How do you grip a surface where charged and greasy side chains sit side by side? Charges need partners if they are to give up their water, while hydrocarbon needs a close-fitting cover. That is the problem on this class I SAM-dependent methyltransferase, and our binder is a nanobody. Every structure here is a prediction, and so is every verdict on binding; nothing has been measured.

The target, possibly one domain of the protein: MSPTFTVPVRRDRPRGSRSCHGHCKPLYSRPARGPSDEETKVSDRLGRPDRVRHPIFARFYQRVSAGLEVAGAAEHRARLLRDLTGRVVEVGAGNGLNFAHYPDTVTEVVAVEPEPYLRARATEATTRARARVTIRVVDGTATSLPLPDASVDAAVASLVLCSVPDQPAALAELRRVLRPGGELRFYEHVLATDARLARTQRRLDPIWTHMAGGCHVTRDTAAAIEHAGFTITECDRFPFEPGALAKLAAPHILGRATAPG

The starting nanobody: QVQLQESGGGLVQAGGSLRLTCALSERISDNGDLGWFRQPPGKEREFVASLGPSGDYTHYTDSVKGRFTISRDNAENTLYLQMNSLKTEDTAVYYCAASKYIAFNRAEEYDYWGQGTQVTVSS

In silico complex, binder last:
């Protein structure tokens, strides 16, 4: 439950609007002729699903993610994946940075990534997995997984639940594919528990979401996981801001939840 | 509604080759696998090979790696199994199968099955 209802109406007048006082458009409406115009056209001509419509953001993510790994994200992924066993679905595989961290007790991973550039990078990254772990990178979305009911032992959501358009539907789909008693592992950007930062996150979320490829910093993903019928068994809340100006995205959760048995 | 029909089985001497063909009556799911399974005499059905919907994934059981090749012809809706360097232990009824979802090597996750074709490898 957020205390957002205590925020005065005048305070929610958008600072973005003041910055743009009638002469500015949102950044996404501006870059129609950016450096990646040709690549954007090719993606559109191939008729790929439009769930990921920002190929420029995908290439930017590819370049900066290595720095985040060194700054601490690699250690977070190791914690996230520790002790997993059996058959796993990973939703939002991105460029495959989790793959090296799956333990030998995992036999199969179905790694779902809708964005074709990142999916190609993830396919290359499958060679970083341990020899016993078979990873298969596939097209799909978090709300339509290519797996039957109750077919996986665990699901991994890493920086994806903050970005999906329909978070309840994505959580329902994860629950569908998990066996009874199966485990959800999650690592996500979330709304801060500090009231001042949370208020700032809410005020700037429309701009942030626009600029950060659909990532919402205002989600209470732990509450959403419980509302979807999972029981959270571990949930570590911490800031992670490796020297960047990304204080809005600093609040994270990392944890585990169990599907109903 | 999907119907699968195997052909190309028969008798062959050890070291020989056969090519199995599986004709599918319609296009398979964009998300499903195609596979070959076999049932040796007196044994349970076992996995042989699988192929992903776009052909970018292949997996083989260890005993056939390097000898068998799974492939498909999208225009003809046909699945193949090229079997080279055949051994007497390859003797089995061979089944093709298709799934609605990703199934890897798990027979219980394949939704559609052919009737089977006998392969006999003599010494």
């Amino acid at each position: 439950m957020s205390p957002t209802f205590t925020v005065p109406v005048r305070r929610d007048r958008p600072r973005g609007s003041r910055s743009c006082h009638g002469h500015c458009k949102p950044l996404y409406s501006r870059p129609a002729r950016g450096p990646s115009d040709e690549e954007t056209k090719v993606s559109d001509r191939l008729g790929r699903p439009d769930r990921v419509r920002h190929p420029i953001f995908a290439r930017f993510y590819q370049r900066v993610s290595a720095g985040l790994e060194v700054a601490g994200a690699a250690e977070h992924r190791a914690r996230l994946l520790r002790d997993l066993t059996g058959r796993v679905v990973e939703v939002g595989a991105g460029n495959g940075l989790n793959f090296a961290h799956y333990p030998d007790t995992v036999t199969e991973v179905v790694a779902v990534e809708p964005e074709p550039y990142l999916r190609a990078r993830a396919t290359e990254a499958t060679t970083r997995a341990r020899a016993r772990v078979t990873i298969r990178v596939v097209d799909g979305t978090a709300t339509s997984l290519p797996l039957p009911d109750a077919s996986v032992d665990a699901a991994v959501a890493s920086l994806v639940l903050c970005s999906v358009p329909d978070q309840p539907a994505a959580l329902a789909e994860l629950r569908r594919v998990l066996r009874p008693g199966g485990e959800l592992r999650f690592y996500e950007h979330v709304l801060a528990t500090d009231a001042r930062l949370a208020r700032t996150q809410r005020r700037l979320d429309p701009i942030w979401t626009h600029m950060a490829g659909g990532c919402h910093v205002t989600r209470d993903t732990a509450a959403a996981i419980e509302h979807a019928g999972f029981t959270i068994t571990e949930c570590d809340r911490f800031p992670f801001e490796p020297g960047a100006l990304a204080k809005l995205a600093a609040p994270h959760i990392l944890g585990r939840a169990t599907a109903p048995g | 509604q999907v119907q699968l029909q195997e052909s190309g089985g028969g008798l062959v001497q050890a070291g020989g080759s056969l090519r199995l063909t599986c004709a599918l009556s319609e296009r398979i799911s964009d998300n499903g696998d195609l596979g070959w399974f076999r049932q040796p005499p007196g044994k349970e059905r076992e996995f042989v090979a699988s192929l992903g919907p776009s052909g970018d994934y292949t997996h083989y059981t260890d005993s056939v790696k390097g000898r068998f090749t799974i492939s498909r012809d999208n225009a003809e809706n046909t699945l193949y199994l090229q079997m080279n360097s055949l051994k007497t232990e390859d003797t089995a009824v061979y089944y093709c199968a298709a799934s609605k979802y990703i199934a890897f090597n798990r027979a219980e996750e394949y939704d559609y099955w052919g009737q089977g074709t006998q392969v006999t490898v003599s010494s």

Numbering runs sequentially along each chain, without an antibody scheme. On the target, strands present Arg87, Glu108, Val110 and Arg136, beside a loop carrying Pro146, Leu147 and Pro148. The nanobody's CDR3 spans both features, while CDR1 and CDR2 reach Pro146 and Arg136. Every swap is in the nanobody, made on the best design so far.

We begin with Gly52→Tyr and Tyr57→His in CDR2, and Arg106→Leu in CDR3. Predicted affinity falls sharply. Gly52 grazed the target's Arg136, Tyr57 lay against it, and Arg106 formed a salt bridge with the target's Glu108. Leucine cannot make that bridge, but the model finds no reliable placement for this design, so we cannot apportion blame.

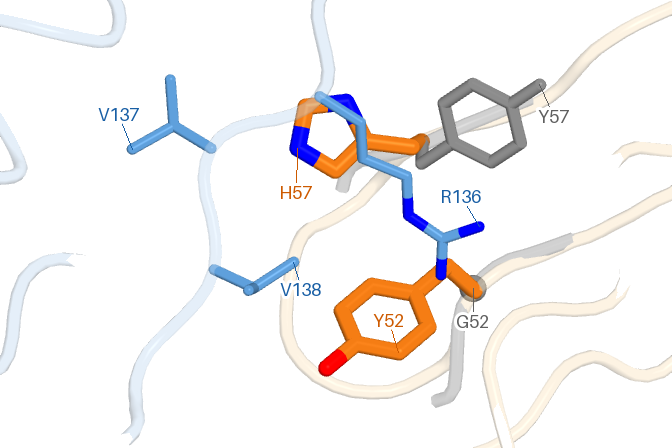
Tyr57→His and Gly52→Tyr overlaid on the earlier pose near Arg136 and Val138, with old side chains gray, new ones orange and target residues blue. These views use one predicted model apiece and draw its polar contacts as dashes; a bond that most other predictions lack is treated as absent in the text.

Next come Asp33→Gly in CDR1, with Ile102→Thr and Phe104→Pro in CDR3. This design is predicted to bind far more weakly, and its position is uncertain. Asp33 paired with the target's Arg136, Ile102 touched Arg136 and Pro146, and Phe104 covered Glu108, Val110 and Arg136. We have probably given up both a useful charge and needed hydrophobic surface.

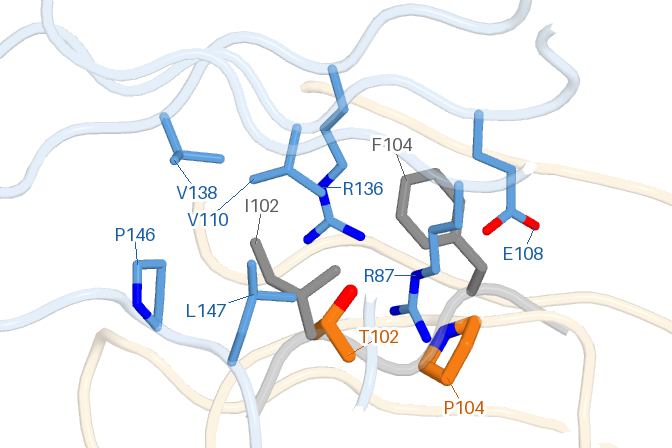
Ile102→Thr and Phe104→Pro overlaid on the earlier pose near the target's Val110, Arg136 and Pro146.

Now take Asn31→Arg in CDR1, with Pro53→Phe and Tyr57→Ser in CDR2. Together they are expected to reduce affinity. In an adjusted pose, Arg31 keeps contact with the target's Pro146 and adds hydrogen bonds to Ser144, Ser57 hydrogen-bonds to Arg136, and Phe53 finds no lasting partner. Exposed hydrogen bonds compete with water, so they may not repay the loss of the tyrosine ring.

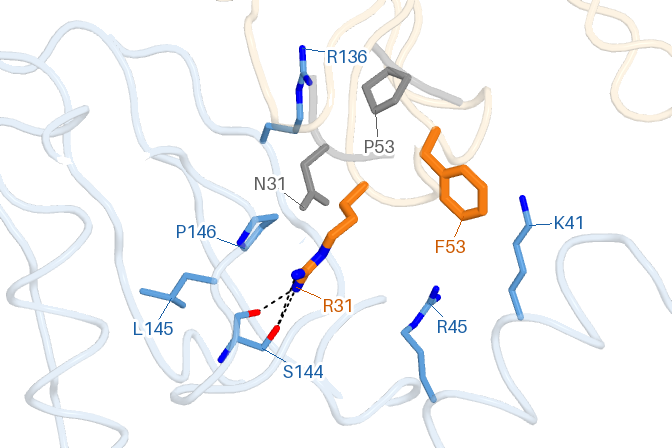
Asn31→Arg and Pro53→Phe near the target's Arg136, Ser144 and Pro146.

Pair Asn31→Gly with Tyr101→Thr in CDR3, and predicted affinity falls steeply. Both original residues touched the target's Pro146, and Tyr101 extended across Leu147 and Pro148. No dependable complex emerges; plausibly, these smaller residues leave that nonpolar loop uncovered.

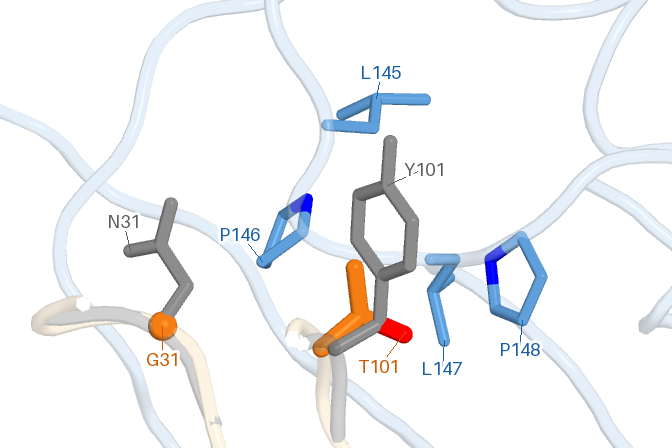
Tyr101→Thr and Asn31→Gly overlaid on the earlier pose beside the target's Pro146 to Pro148.

Asp30→Ser in CDR1 and Glu109→Tyr in CDR3 are predicted to boost binding greatly. Position 30 has no persistent contact before or after. Tyr109 trades a salt bridge with the target's Arg87 for a hydrogen bond, and rests against Pro148 and Ser151. As the nanobody resettles, Ile102 and Phe104 reach the target's Leu147, Phe104 moves from Arg136 toward Arg87, and Arg106 loses its bridge to Glu108. Better hydrophobic coverage seems to outweigh the lost ion pairs, though neither swap is tested alone. We carry both forward.

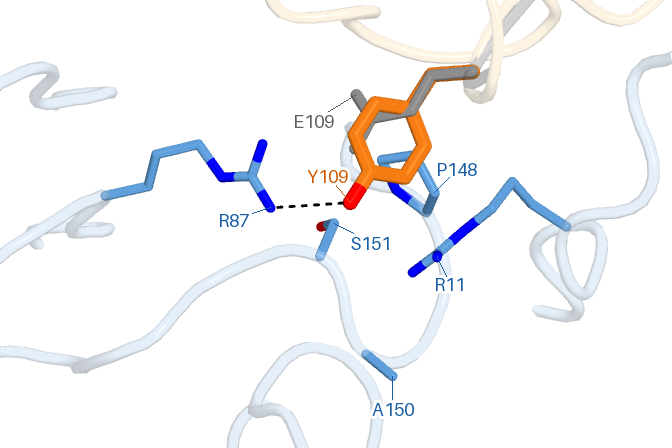
Glu109→Tyr near the target's Arg87, Pro148 and Ser151, with the old binder overlaid on the new pose.

With Gly52→Leu and Ser54→Asn in CDR2, plus Tyr101→Leu, the nanobody is predicted to bind more weakly. Leu101 covers the same target loop as tyrosine, Leu52 brushes Arg136 and Val138, and position 54 stays unengaged. The binder moves, Tyr57 gains a hydrogen bond to the target's Val137 backbone, and Ile102 leaves Arg136. These contacts offer no clear explanation.

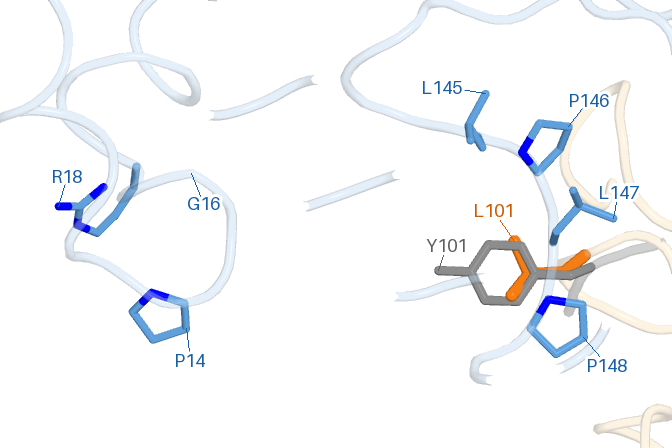
Tyr101→Leu beside the target's Pro146, Leu147 and Pro148.

What about Phe104→Leu with Ala107→Ile, both in CDR3? Predicted affinity falls. Phenylalanine reached the target's Arg87, Glu108, Val110 and Leu147; leucine, in a displaced pose, keeps only Leu147. Position 107 contributes no stable contact either way. This suggests the site needs a ring's breadth as well as its hydrophobicity.

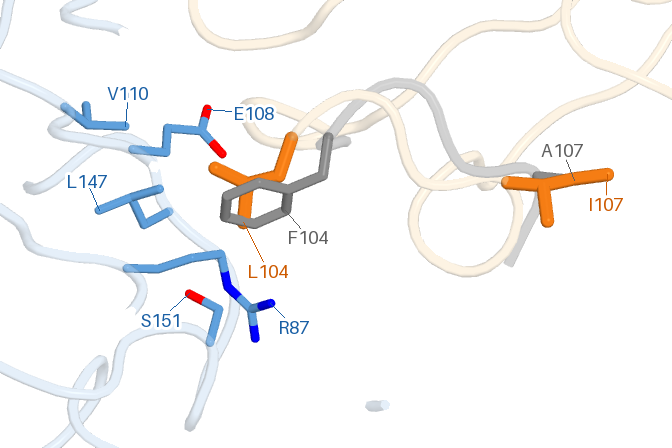
Phe104→Leu and Ala107→Ile near the target's Arg87, Val110 and Leu147, with the old binder overlaid on the new pose.

The combination of Phe104→Arg and Arg106→Lys is expected to reduce affinity drastically. The model cannot place it with confidence. Lysine preserves the positive charge that Arg106 held near the target's Arg87, and Arg104 would add another where the ring covered Val110 and Leu147. Repulsion and the cost of burying charge are both plausible.

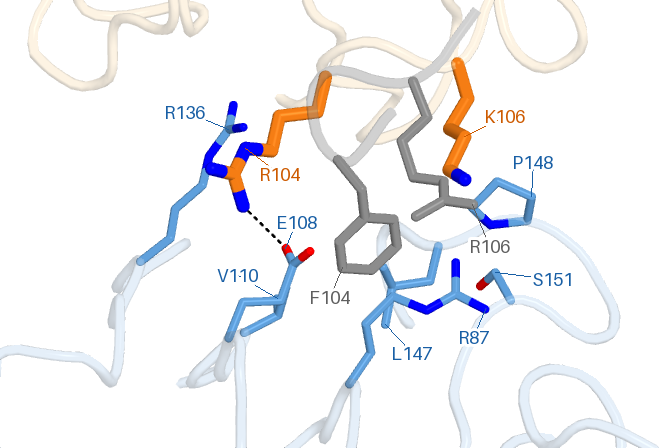
Phe104→Arg and Arg106→Lys near the target's Arg87, Glu108 and Leu147.

Now we try Gly52→Leu and Tyr101→Leu, leaving Ser54 alone. This design is predicted to bind more tightly. Leu101 maintains contact with the target's Pro146 to Pro148, and Leu52 skims Arg136 and Val138. The pose adjusts, Ile102 again leaves Arg136, and Asn31 and Tyr57 gain hydrogen bonds to the target backbone at Asp139 and Val137, respectively. Only Ser54→Asn separates this from the earlier triple swap, so asparagine was costly there, perhaps by preventing the Asn31 bond. Both leucines join the best design so far.

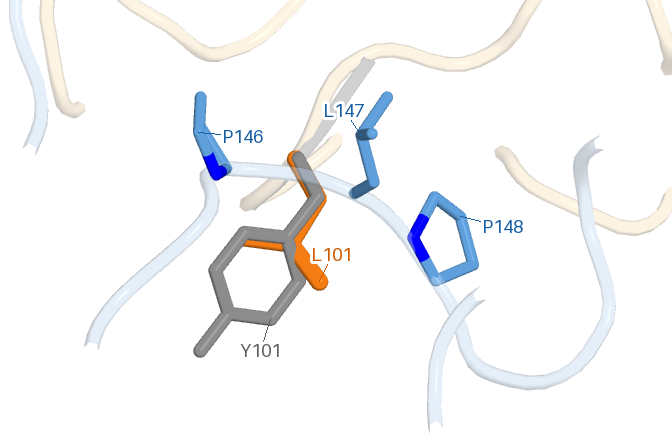
Tyr101→Leu beside the target's Pro146 to Pro148, with the old binder overlaid on the new pose.

Ser54→Asp, Phe104→Ile and Tyr109→Leu are predicted to diminish binding severely, leaving no trustworthy pose. Phe104 spanned the target's Arg87, Val110, Leu147, Ser151 and Val152, while Tyr109 met Pro148 and Ser151. Aliphatic replacements may cover too little, and Asp54 would bring negative charge near the target's Asp139.

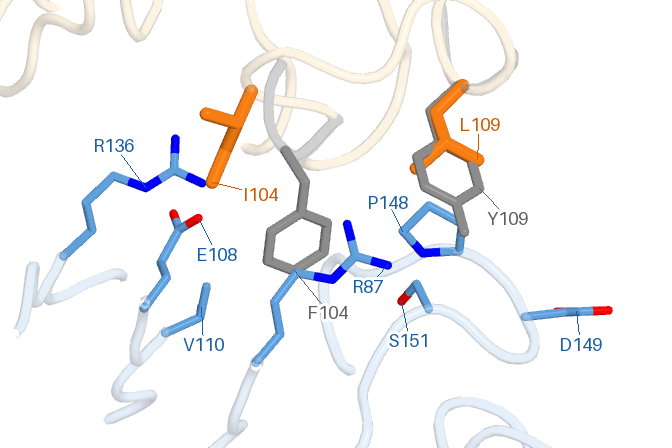
Phe104→Ile and Tyr109→Leu overlaid on the earlier pose near the target's Arg87, Val110 and Pro148.

Consider Tyr57→Trp, Phe104→Tyr and Arg106→Lys. Predicted affinity drops a long way, and no convincing complex forms. Tryptophan cannot reproduce the hydroxyl of Tyr57, which lay along the target's Arg136 and bonded to Val137. Tyr104 would bring a hydroxyl toward Val110 and Leu147, and lysine loses arginine's flat head group. Any of these might matter.

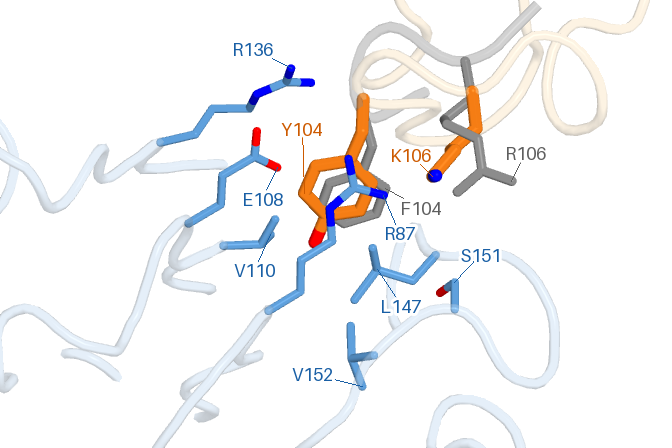
Phe104→Tyr and Arg106→Lys near the target's Arg87, Val110 and Leu147.

For Asn31→Gln, Ser54→Arg and Leu101→Phe, the prediction is weaker binding. Arg54 forms a salt bridge with the target's Asp139, which serine only brushed, and Phe101 covers the same loop as leucine. But Gln31, while still touching Pro146, loses the hydrogen bond to the Asp139 backbone. The new bridge apparently does not compensate for the other changes.

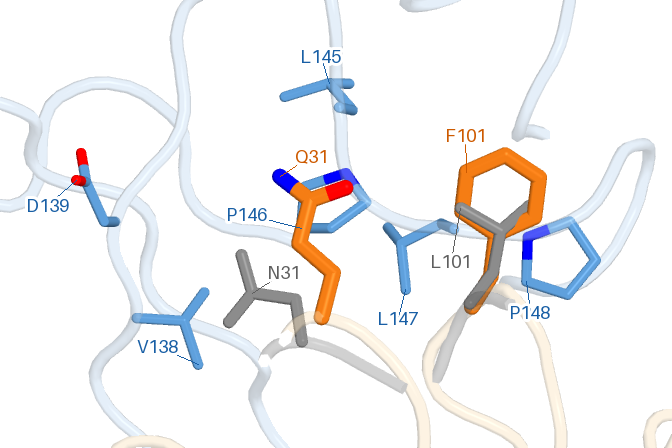
Leu101→Phe and Asn31→Gln near the target's Asp139 and Pro146 to Pro148.

Combining Asn31→Gln with Ile102→Val and Arg106→Gln is expected to reduce affinity greatly. Here Gln31 keeps the Asp139 bond, so losing it cannot be glutamine's inevitable cost. Val102 retains its backbone bond to the target's Pro146 and contact with Val110 and Leu147, but no longer reaches Val138. The binder moves and Tyr57 loses its Val137 bond. Gln106 removes the like charge beside the target's Arg87, yet any relief seems outweighed by the poorer fit.

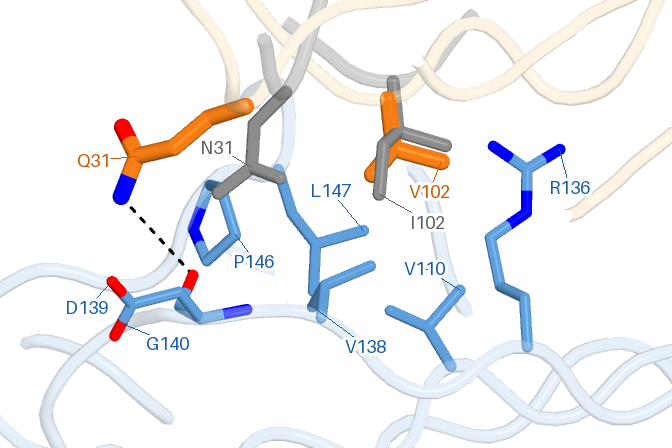
Ile102→Val and Asn31→Gln near the target's Val110, Val138 and Asp139.

With Asn31→His and Arg106→Trp, predicted affinity plunges. Asn31 met the target's Asp139 and Pro146, and Arg106 sat near Arg87. Rigid rings may fit poorly in those places, but without a credible pose the cause remains open.

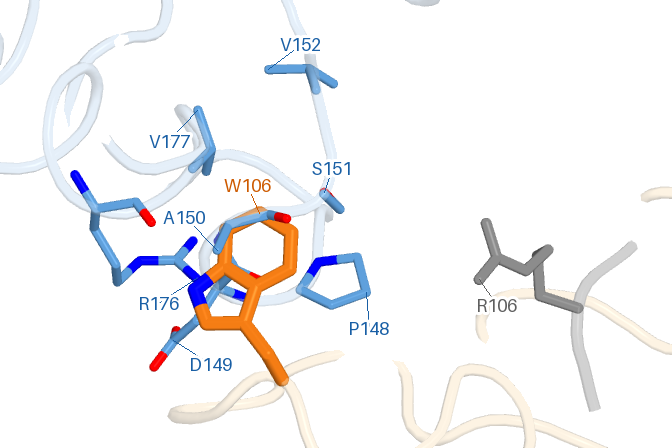
Arg106→Trp overlaid on the earlier pose near the target's Asp149, Ser151 and Val152.

The design with Asn31→Ser, Leu52→Met and Phe104→Gln is predicted to bind much more weakly. In a changed pose, Met52 sits more firmly against the target's Arg136 and Val138, and Ile102 and Arg106 add contacts. However, Ser31 loses the Asp139 bond, and Gln104 hydrogen-bonds to Glu108 while abandoning the ring's whole footprint. That polar contact looks like poor compensation.

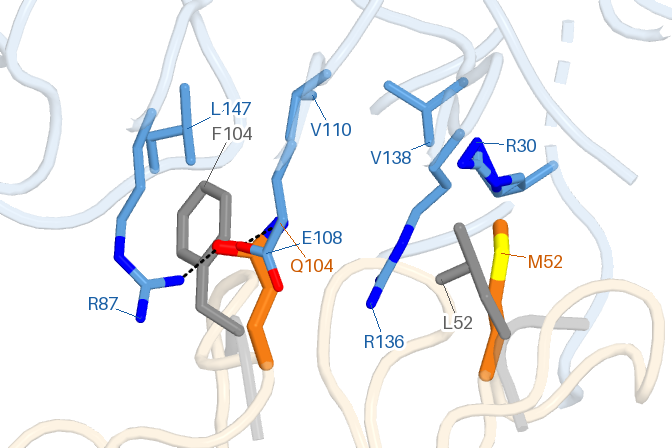
Phe104→Gln and Leu52→Met near the target's Glu108, Arg136 and Val138.

Asp33→Glu, Leu101→Gly and Tyr109→Asp are predicted to diminish binding heavily, with no settled placement. Glutamate lengthens the side chain that paired with the target's Arg136. The other swaps strip hydrophobic cover from around Pro148, which seems the likelier problem.

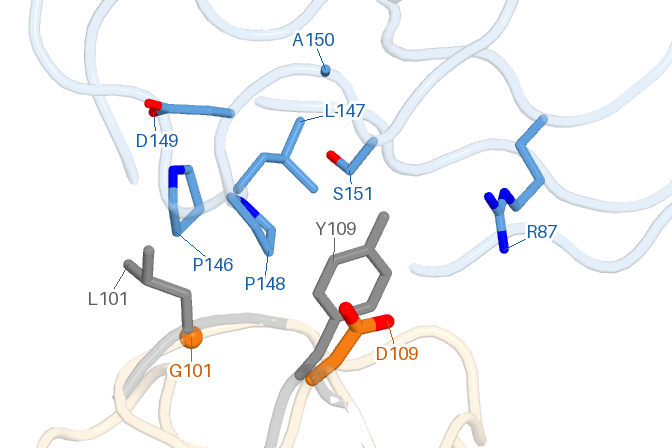
Tyr109→Asp and Leu101→Gly overlaid on the earlier pose near the target's Pro146, Pro148 and Ser151.

Take Pro53→Leu and Ser54→Asn in CDR2, with Asn105→Asp in CDR3. These are expected to enhance affinity. The nanobody adopts a different pose, in which Asn54 lies against the target's Val138 and Asp139 and hydrogen-bonds to the Asp139 backbone. Position 105, previously unengaged, now hydrogen-bonds to the target's Tyr28. Leu53 has no consistent contact, though replacing proline may free the loop. Asn54 was costly earlier, so its value apparently depends on its companions. We keep all three swaps.

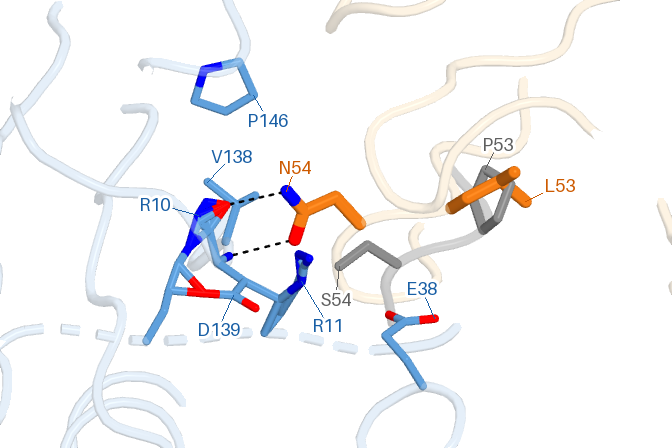
Ser54→Asn and Pro53→Leu near the target's Val138 and Asp139, with the old binder overlaid on the new pose.

That design is the best overall, predicted with a confident interface to bind far more tightly than the start. It carries Asp30→Ser, Gly52→Leu, Pro53→Leu, Ser54→Asn, Tyr101→Leu, Asn105→Asp and Glu109→Tyr.

Its sequence: QVQLQESGGGLVQAGGSLRLTCALSERISSNGDLGWFRQPPGKEREFVASLLLNGDYTHYTDSVKGRFTISRDNAENTLYLQMNSLKTEDTAVYYCAASKLIAFDRAEYYDYWGQGTQVTVSS

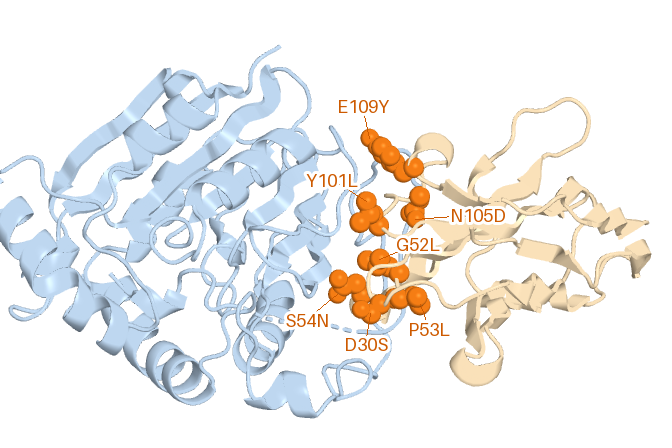
The final complex, with the target pale blue, the nanobody pale orange and the changed side chains as orange spheres.

So what does this target want? The predictions favor hydrophobic cover from CDR3: leucine at 101 over the target's Pro146 to Pro148, isoleucine at 102 reaching Val110 and Val138 with its backbone bonded to Pro146, phenylalanine at 104 spanning Arg87, Val110 and Leu147, and tyrosine at 109 against Pro148 and Ser151.

Around that core, they favor Leu52 and Tyr57 against the target's Arg136, Asn31 beside Pro146, and hydrogen bonds from Tyr57 and Asn54 to the target backbone. In the final pose, Asp105 meets the target's Tyr28, while nanobody residues 55 to 59 lie along target residues 27 to 31.

The predictions argue against tiny residues at 101, a smaller one at 102, and sacrificing hydrophobic fit for a polar contact. Every design replacing Phe104, Asn31, Tyr57 or Arg106 fares worse, even though Arg106 sits near a like charge. Those swaps always come with others, so treat each as a caution rather than a rule.